# Design review: a nanobody against SepF

The target is the cell division protein SepF from Acaryochloris, possibly a single domain of it.

Target sequence: MDNIIPLFGTSQPEIKVVKPSSFEEAQQAVDHLKSGCLVMCNVSELPFKLAQRIIDFLSGSIDILSGDVVKVGSGVFLYSLTEIEVAGFQDQRSA

Starting nanobody, numbered sequentially along the chain: EVQLVESGGGVVQPGGSLRLSCVASRIFFTLRRVAWYRQTPGNQRDWLATINRRGSTTYADSVKGRFTVSRDNAKNTVYLQMNSLRPEDTALYYCRDLSFGYWGQGTLVTVSS

Here is the predicted structure of the unmutated complex.
């Protein structure tokens, strides 16, 4: 029988908003992901090369964790350990 | 920056088949969510199909049953198999990475009677 569906209580997962300026701060973002948070990473004010290195690091890290990433704005990325469901993919006909 | 690259377009007769491919221009860019679109002159790009990283797919009604999107993760490649082609399928076909929003430049498919 199956009332085993969850309920977990819960859960609004916490979203951590981060603006890293170094790899140490990008490592802290990975720690938030490991603890079950979603991470919204904003690199929009960084030089292009540093921003790219941080996003490549986080995106590689999330791939190893079997998680997911999506760009949600210019220079802003959402990372999660679970698949991110983004409404409207089918409706992006004009983009 | 990353661009996607489509290939496999060409000229076929009605009822024919083509298989399009989509790859990323950077070797280390993983394709995750990829959609196919097409565009005829004077019109906006029309969404056709989407595949997520795990292979789950959705299709526009206009192509359901004739087009199949698939992927080969070892080759980091997404495919569009187009069967039972009709003259109205003539268009420029694009792939797009939906996680980051990158586009390809398109590959032309012409179905001529």
């Amino acid at each position: 029988m199956d009332n085993i569906i969850p309920l977990f209580g819960t859960s609004q997962p916490e979203i951590k908003v981060v603006k890293p300026s170094s790899f140490e701060e990008a490592q802290q973002a990975v720690d938030h992901l490991k603890s079950g948070c979603l991470v919204m990473c904003n690199v929009s004010e960084l030089p292009f090369k540093l921003a790219q290195r941080i996003i490549d690091f986080l995106s590689g890290s999330i791939d190893i964790l079997s998680g997911d990433v999506v760009k949600v704005g210019s220079g802003v990325f959402l990372y999660s350990l679970t698949e991110i469901e983004v409404a409207g993919f089918q409706d992006q006909r004009s983009a | 920056e990353v661009q996607l690259v489509e290939s496999g377009g060409g000229v076929v007769q009605p009822g024919g088949s083509l298989r399009l491919s989509c790859v990323a221009s950077r070797i280390f860019f993983t394709l995750r969510r990829v959609a196919w679109y097409r565009q005829t002159p004077g019109n906006q790009r029309d969404w056709l199909a989407t595949i997520n990283r795990r292979g789950s797919t959705t299709y526009a009604d206009s192509v359901k049953g004739r087009f199949t999107v698939s992927r080969d993760n070892a080759k980091n490649t997404v495919y569009l198999q187009m069967n039972s082609l009709r003259p109205e399928d003539t268009a420029l076909y694009y792939c797009r990475d939906l996680s980051f929003g990158y586009w390809g430049q398109g590959t032309l498919v012409t179905v001529s009677s």

All structures and outcomes here are computed predictions, not measurements.

## The target's E83–E85 loop and C-terminal tail

Step 1 is R33K in the binder's CDR1, where arginine forms a salt bridge with target D68 and a hydrogen bond to the backbone of I84. For binding to the target, R33K is predicted to be beneficial, and it becomes the incumbent, the best design so far. K33 pairs with target E85 instead, while binder R54 loses its salt bridge with E83. Lysine keeps the positive charge, and its smaller tip may fit this acidic patch more easily.

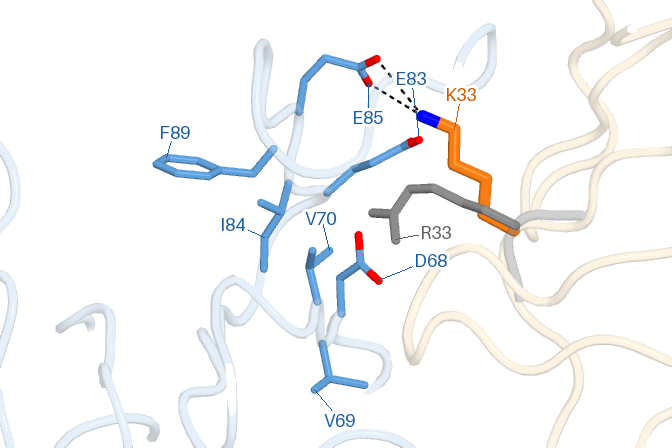
Binder mutation R33K near target D68, I84 and E85, with the old side chain in gray, the new one in orange and target residues in blue. Here and below, any dashes link polar atoms that lie close in one sampled model; the text follows the consensus of the predictions, so the two can differ.

Step 2 is S56R+T58E, at CDR2 positions with no steady target contact. Here is the call: predicted binding is up, and both mutations join the incumbent. R56 forms a salt bridge with target E83, while E58 hydrogen-bonds to Q92 and pairs with R93. Binder R96 and G101 also gain hydrogen bonds to the tail, at D91 and Q90. Each new charge meets an opposite one, a plausible reason for the gain, though neither mutation can be credited separately.

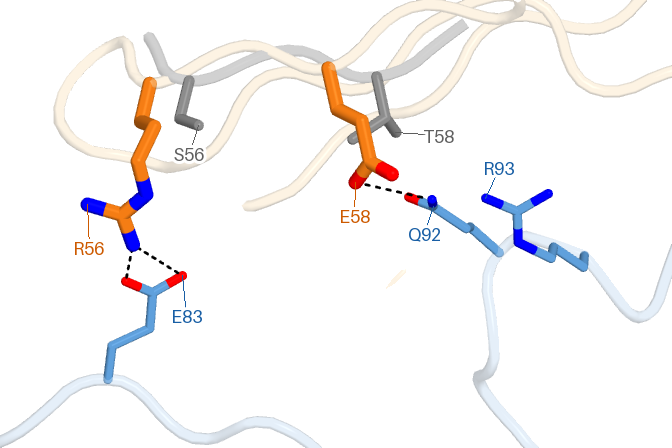
S56R+T58E beside target E83, Q92 and R93.

## CDR3 against the tail

Step 3 is L98I, in a CDR3 residue that rests against target Q92. If the binder undergoes L98I, its complex is expected to form less readily, so the incumbent stays. I98 touches Q90 as well as Q92, but binder S99 loses its packing against V69 and G101 its hydrogen bond to Q90. In this background, branching nearer the backbone may unsettle the neighboring CDR3 residues.

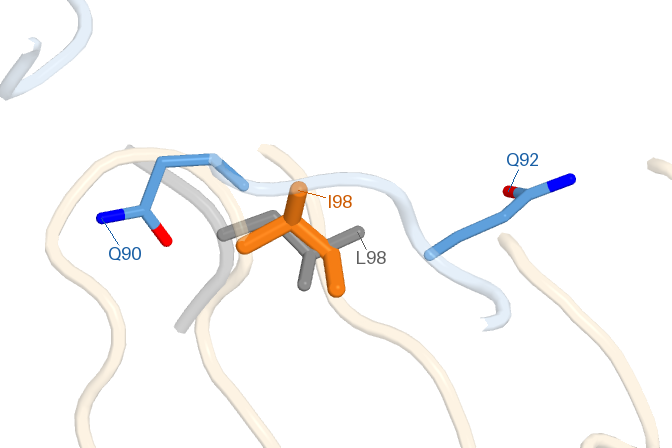
L98I with target Q90 and Q92.

Step 4, L98A, shortens the same leucine beside Q92. When it is applied, modelled contact with the target weakens, and the mutation is dropped. A98 touches target F89 instead, and binder W47 and T50 lose contacts with Q92, as does Y37 with A95. A larger side chain probably helps seat the tail against the nanobody's framework.

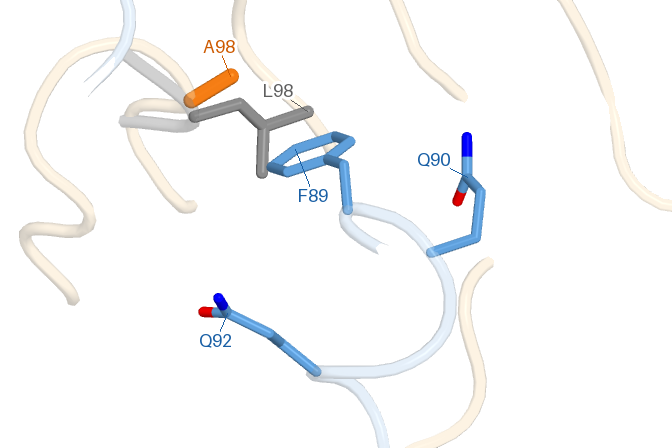
L98A with target F89, Q90 and Q92.

## CDR1, CDR2 and the helix–strand face

Step 5 is R32Y. This CDR1 arginine forms a salt bridge with D63 on the target's helix and lies against V69 on a strand. For binding, R32Y is predicted to be strongly detrimental, and R32 stays. The tyrosine packs against S59, I62, D63 and V69 and hydrogen-bonds to the helix backbone, but the salt bridge is gone, as are the tail hydrogen bonds from binder R96 and G101. Broader packing apparently cannot replace a positive charge facing D63.

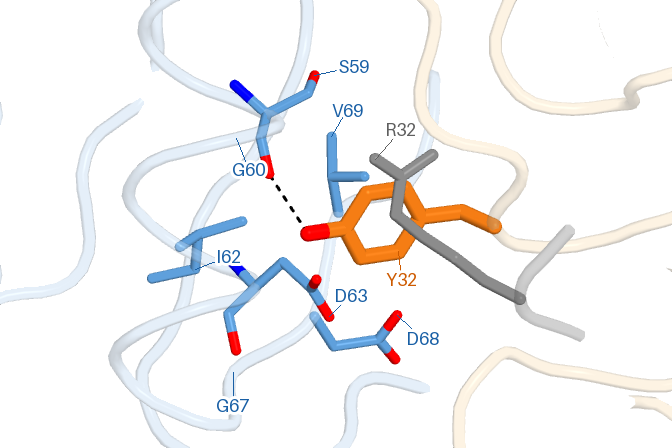
R32Y among target S59, I62, D63 and V69.

Step 6 is F29Y, at a CDR1 position with no steady hold on the target. The call is that predicted binding is about flat, and the incumbent is retained. Y29 makes no steady contact either, although binder T50 gains packing against Q92. The added hydroxyl seems to have nothing on the target to engage.

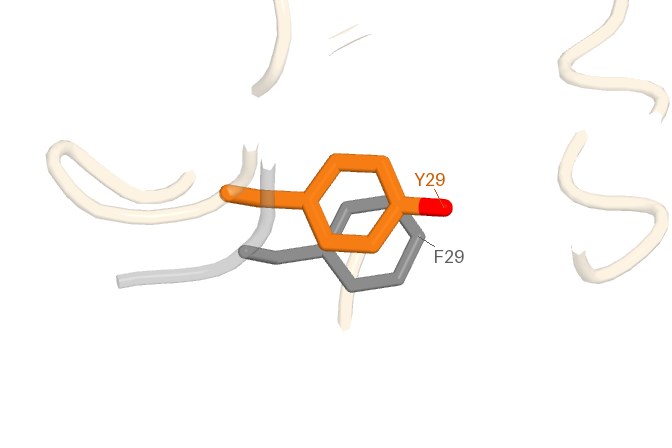
F29Y, with no target residue close enough to be drawn.

Step 7 is R56F+F100I. Binder R56 pairs with target E83, and F100, in CDR3, sits in a hydrophobic patch formed by I55, V69 and F77. With these mutations, the complex is expected to form far less readily, and neither is kept. No reliable binding pose emerges, so there are no new contacts to read. Losing a salt bridge and shrinking a hydrophobic anchor could each hurt, and this step cannot separate them.

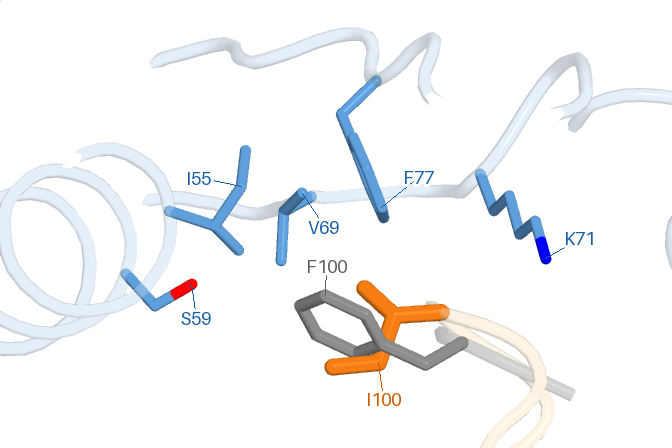
F100I, one of this step's mutations, with target I55, V69 and F77.

Step 8, R32L, returns to the arginine that touches D63 and V69. When leucine is put there, predicted contact with the target weakens sharply, and the incumbent stands. L32 has no steady partner and the binder shifts: its F28 and T30 meet the helix, while K33 loses E85 and Y37 loses Q92. An aromatic and an aliphatic replacement both fare badly, which points to the charge of R32 as the feature that matters.

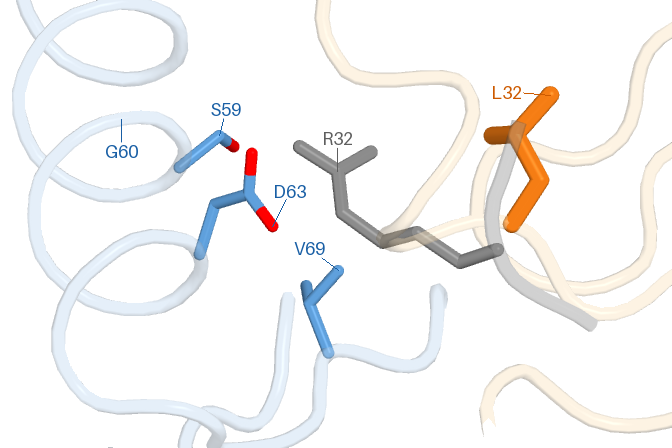
R32L with target S59, G60, D63 and V69.

Step 9 is R54N+F100Y. In the incumbent, R54 of CDR2 hydrogen-bonds to the backbone of target S66, and F100 lies against I55, V69 and F77. For binding, the pair is predicted to be highly detrimental, and it is discarded. The nanobody has no dependable placement on the target. Burying a hydroxyl in a hydrophobic patch may be costly, but so may removing a long, positive side chain near an acidic surface.

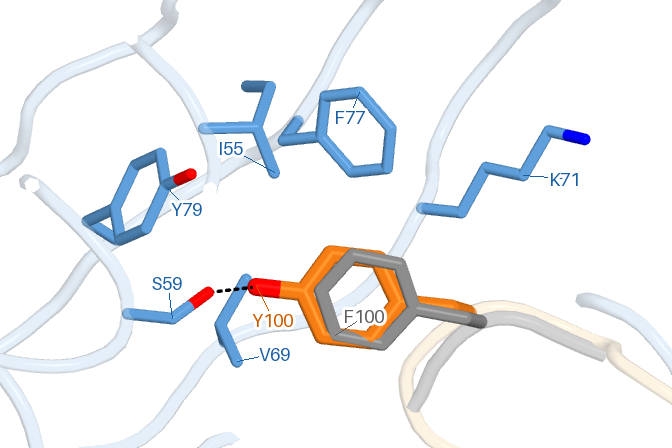
F100Y, one of this step's mutations, with target I55, V69, F77 and Y79.

## CDR3 contacts and the CDR1 loop

Step 10 is R96K, in a CDR3 arginine that hydrogen-bonds to the backbone of target D91. The call for R96K is that computed binding is essentially level, so R96 remains. K96 has no steady contact, and binder G101 loses its hydrogen bond to Q90. These particular bonds to the tail appear to contribute little.

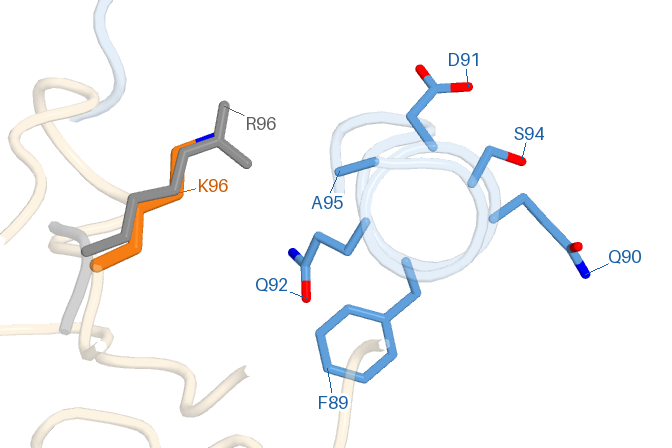
R96K near target Q90, D91 and Q92.

Step 11 is F100P alone, replacing the ring that contacts target I55, V69 and F77. If the binder undergoes F100P, its complex is predicted to form much less readily, and F100 stays. The pose becomes too uncertain to describe. This isolates position 100 as sensitive, although proline both removes the ring and constrains the backbone, possibly disturbing the backbone hydrogen bond between neighboring S99 and target K71.

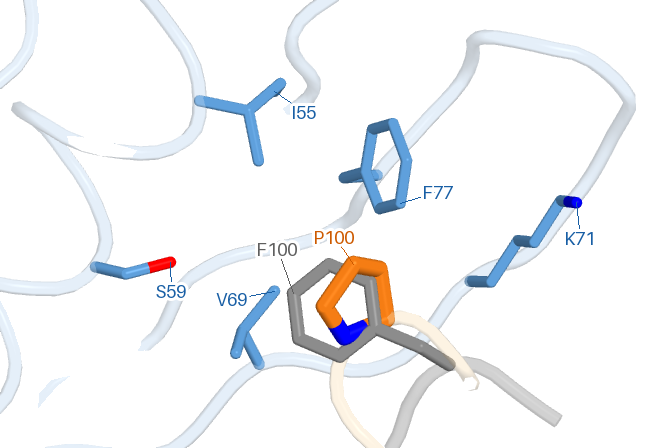
F100P with target I55, V69, K71 and F77.

Step 12 is F28G+F29Y+L98I. Neither CDR1 phenylalanine has a steady target contact, and L98 rests on Q92. When these mutations are applied, contact with the target should strengthen, according to the prediction, and all are carried forward. G28 and Y29 remain without steady partners, and I98 packs against target F89. Binder K33 loses its salt bridge with E85, and S99 its contacts with V69.

The contacts do not explain the gain. Since F29Y alone was neutral and L98I alone unfavorable, glycine might be letting CDR1 settle differently, but F28G is not isolated here.

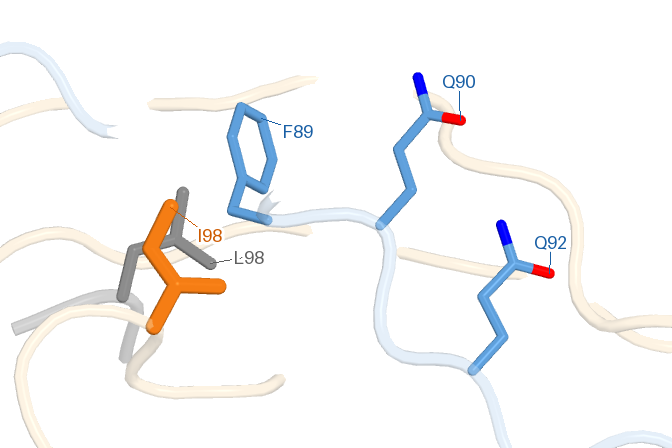
L98I, one of this step's mutations, with target F89, Q90 and Q92.

Step 13 is I98L, which restores leucine where isoleucine now touches F89 and leaves G28 and Y29 in place. For binding, the reversal is predicted to be detrimental, so I98 stays. L98 returns to Q92, and binder K33 and S99 regain their bonds to E85 and the V69 backbone, yet the design fares worse. Isoleucine thus helps in this background although it hurt in step 3. The preference at 98 seems to depend on the CDR1 sequence, for reasons the contacts leave unclear.

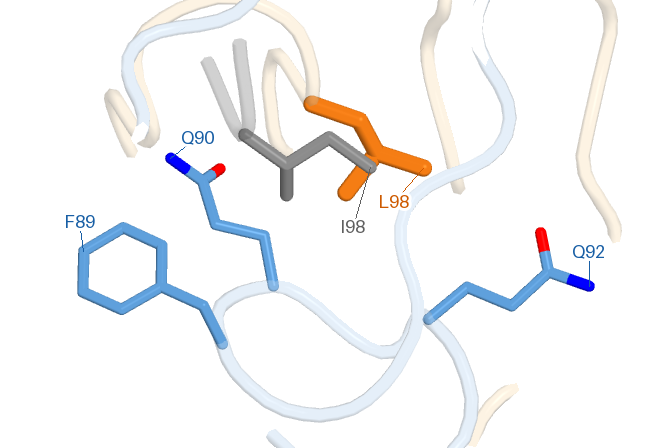
I98L with target F89, Q90 and Q92.

## The acidic side of the helix

Step 14 is R26K. In the incumbent, this CDR1 arginine lies along target Q52 and forms a salt bridge with D56. The call is that predicted binding is far down, and the mutation is rejected. K26 only grazes Q52 and no longer pairs with D56, though binder S99 regains its hydrogen bond to V69. Positive charge alone appears insufficient here, and arginine's reach and broad guanidinium group probably matter.

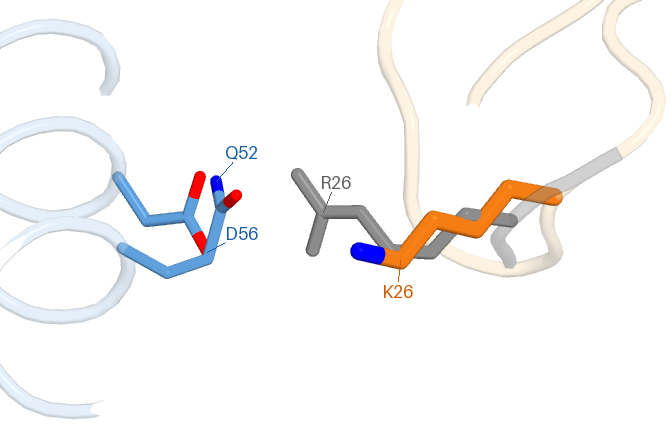
R26K with target Q52 and D56.

Step 15, R26H, replaces the same partner of Q52 and D56. With histidine there, the complex is expected to form far less readily, and R26 is kept. H26 makes no steady contact, and the binder's pose moves. Histidine is shorter and mostly uncharged at neutral pH, so this result also suggests that D56 is best met by arginine.

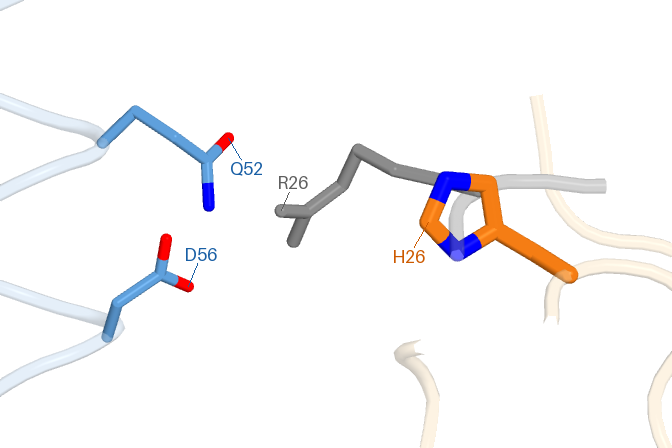
R26H with target Q52 and D56.

Step 16 is R53N, in the CDR2 arginine that shares target D63 with binder R32. When R53N is applied, modelled contact weakens greatly, leaving the incumbent unchanged. N53 hydrogen-bonds to the backbone of target G67 instead. That neutral bond seems a poor substitute for the salt bridge, even with R32 still present.

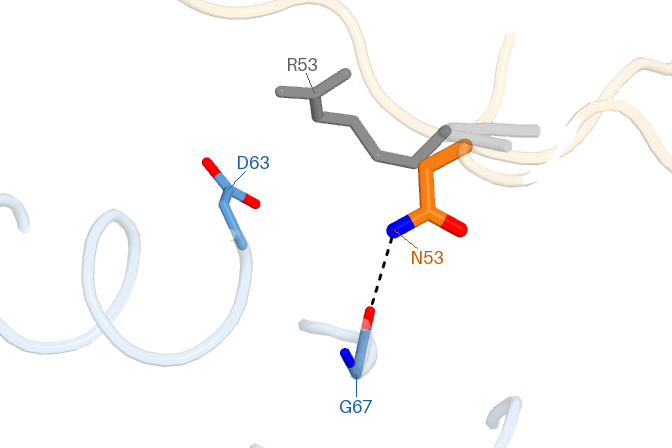
R53N with target D63 and G67.

## CDR contacts from E83 to the helix

Step 17 is N52G+F100Y. N52 in CDR2 hydrogen-bonds to target E83, and F100 occupies the I55, V69 and F77 patch. For binding, this combination is predicted to be severely detrimental, and it is set aside. No trustworthy pose results. F100Y is shared with step 9, which casts suspicion on the hydroxyl, but it has a companion mutation both times, and glycine at 52 could itself loosen CDR2.

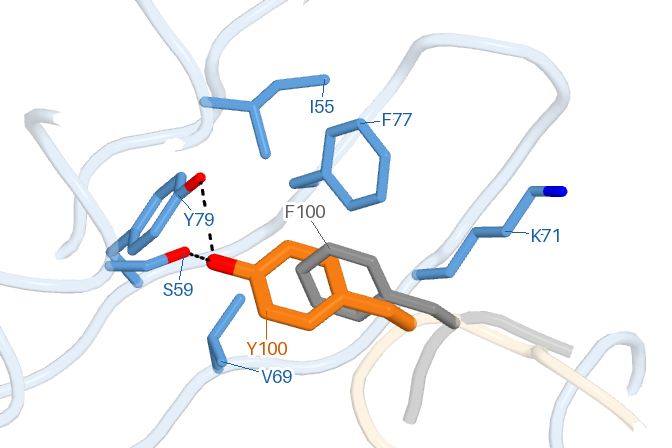
F100Y, one of this step's mutations, with target I55, V69, K71 and F77.

Step 18 is T30I, in a CDR1 threonine that only brushes target D63. Here is the call: predicted binding is up, and T30I enters the incumbent. I30 likewise just skims D63, while binder S99 gains packing against target V70. Direct contact does not account for the improvement, which may come from how isoleucine shapes or supports the loop.

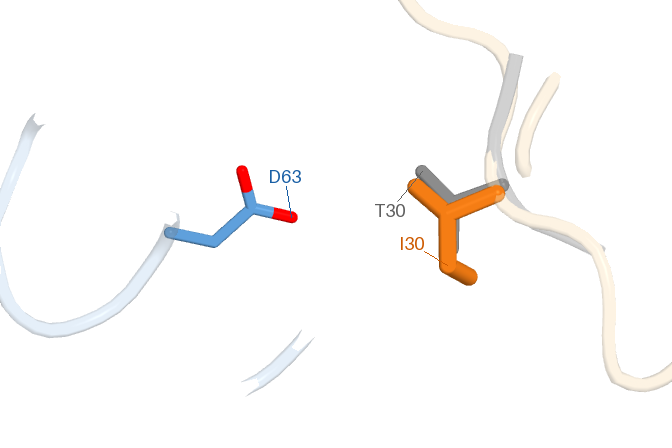
T30I near target D63.

## The resulting interface

The best design overall carries F28G+F29Y+T30I+R33K+S56R+T58E+L98I. Its predicted binding is far better than that of the starting nanobody, and its interface is modelled with confidence.

Final sequence: EVQLVESGGGVVQPGGSLRLSCVASRIGYILRKVAWYRQTPGNQRDWLATINRRGRTEYADSVKGRFTVSRDNAKNTVYLQMNSLRPEDTALYYCRDISFGYWGQGTLVTVSS

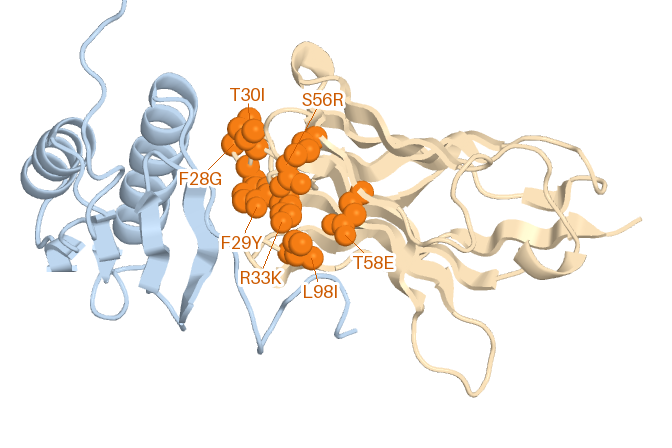
The whole final complex, with the target in pale blue, the binder in pale orange and side chains that differ from the start as orange spheres.

## What SepF wants from a binder

The predictions favor arginines facing the target's acidic helix: binder R26 against D56, and R32 and R53 against D63. Every replacement tried at these positions carries a large predicted cost, including lysine at 26.

They also favor keeping F100 in the hydrophobic patch of target I55, V69 and F77, beside the backbone hydrogen bond from binder S99 to K71. Proline is the clearest substitution to avoid. Isoleucine and tyrosine are suspect, but were tested only alongside other mutations.

Around target E83 and E85, the favored side chains are positive or hydrogen-bonding. In the final model, binder K33 pairs with E83, R56 pairs with both glutamates, and N52 hydrogen-bonds to E83. On the tail, binder E58 complements R93, while Y37, W47, T50 and I98 surround Q92 and W103 meets A95. Position 98 prefers a sizable aliphatic residue to alanine, with the choice between leucine and isoleucine depending on the background, whereas position 96 tolerates lysine.

Binder positions 28 to 30 make little direct contact and offer room for variation, best judged in combination. Above all, the predictions argue against trading the salt bridges on the helix for neutral packing or hydrogen bonds.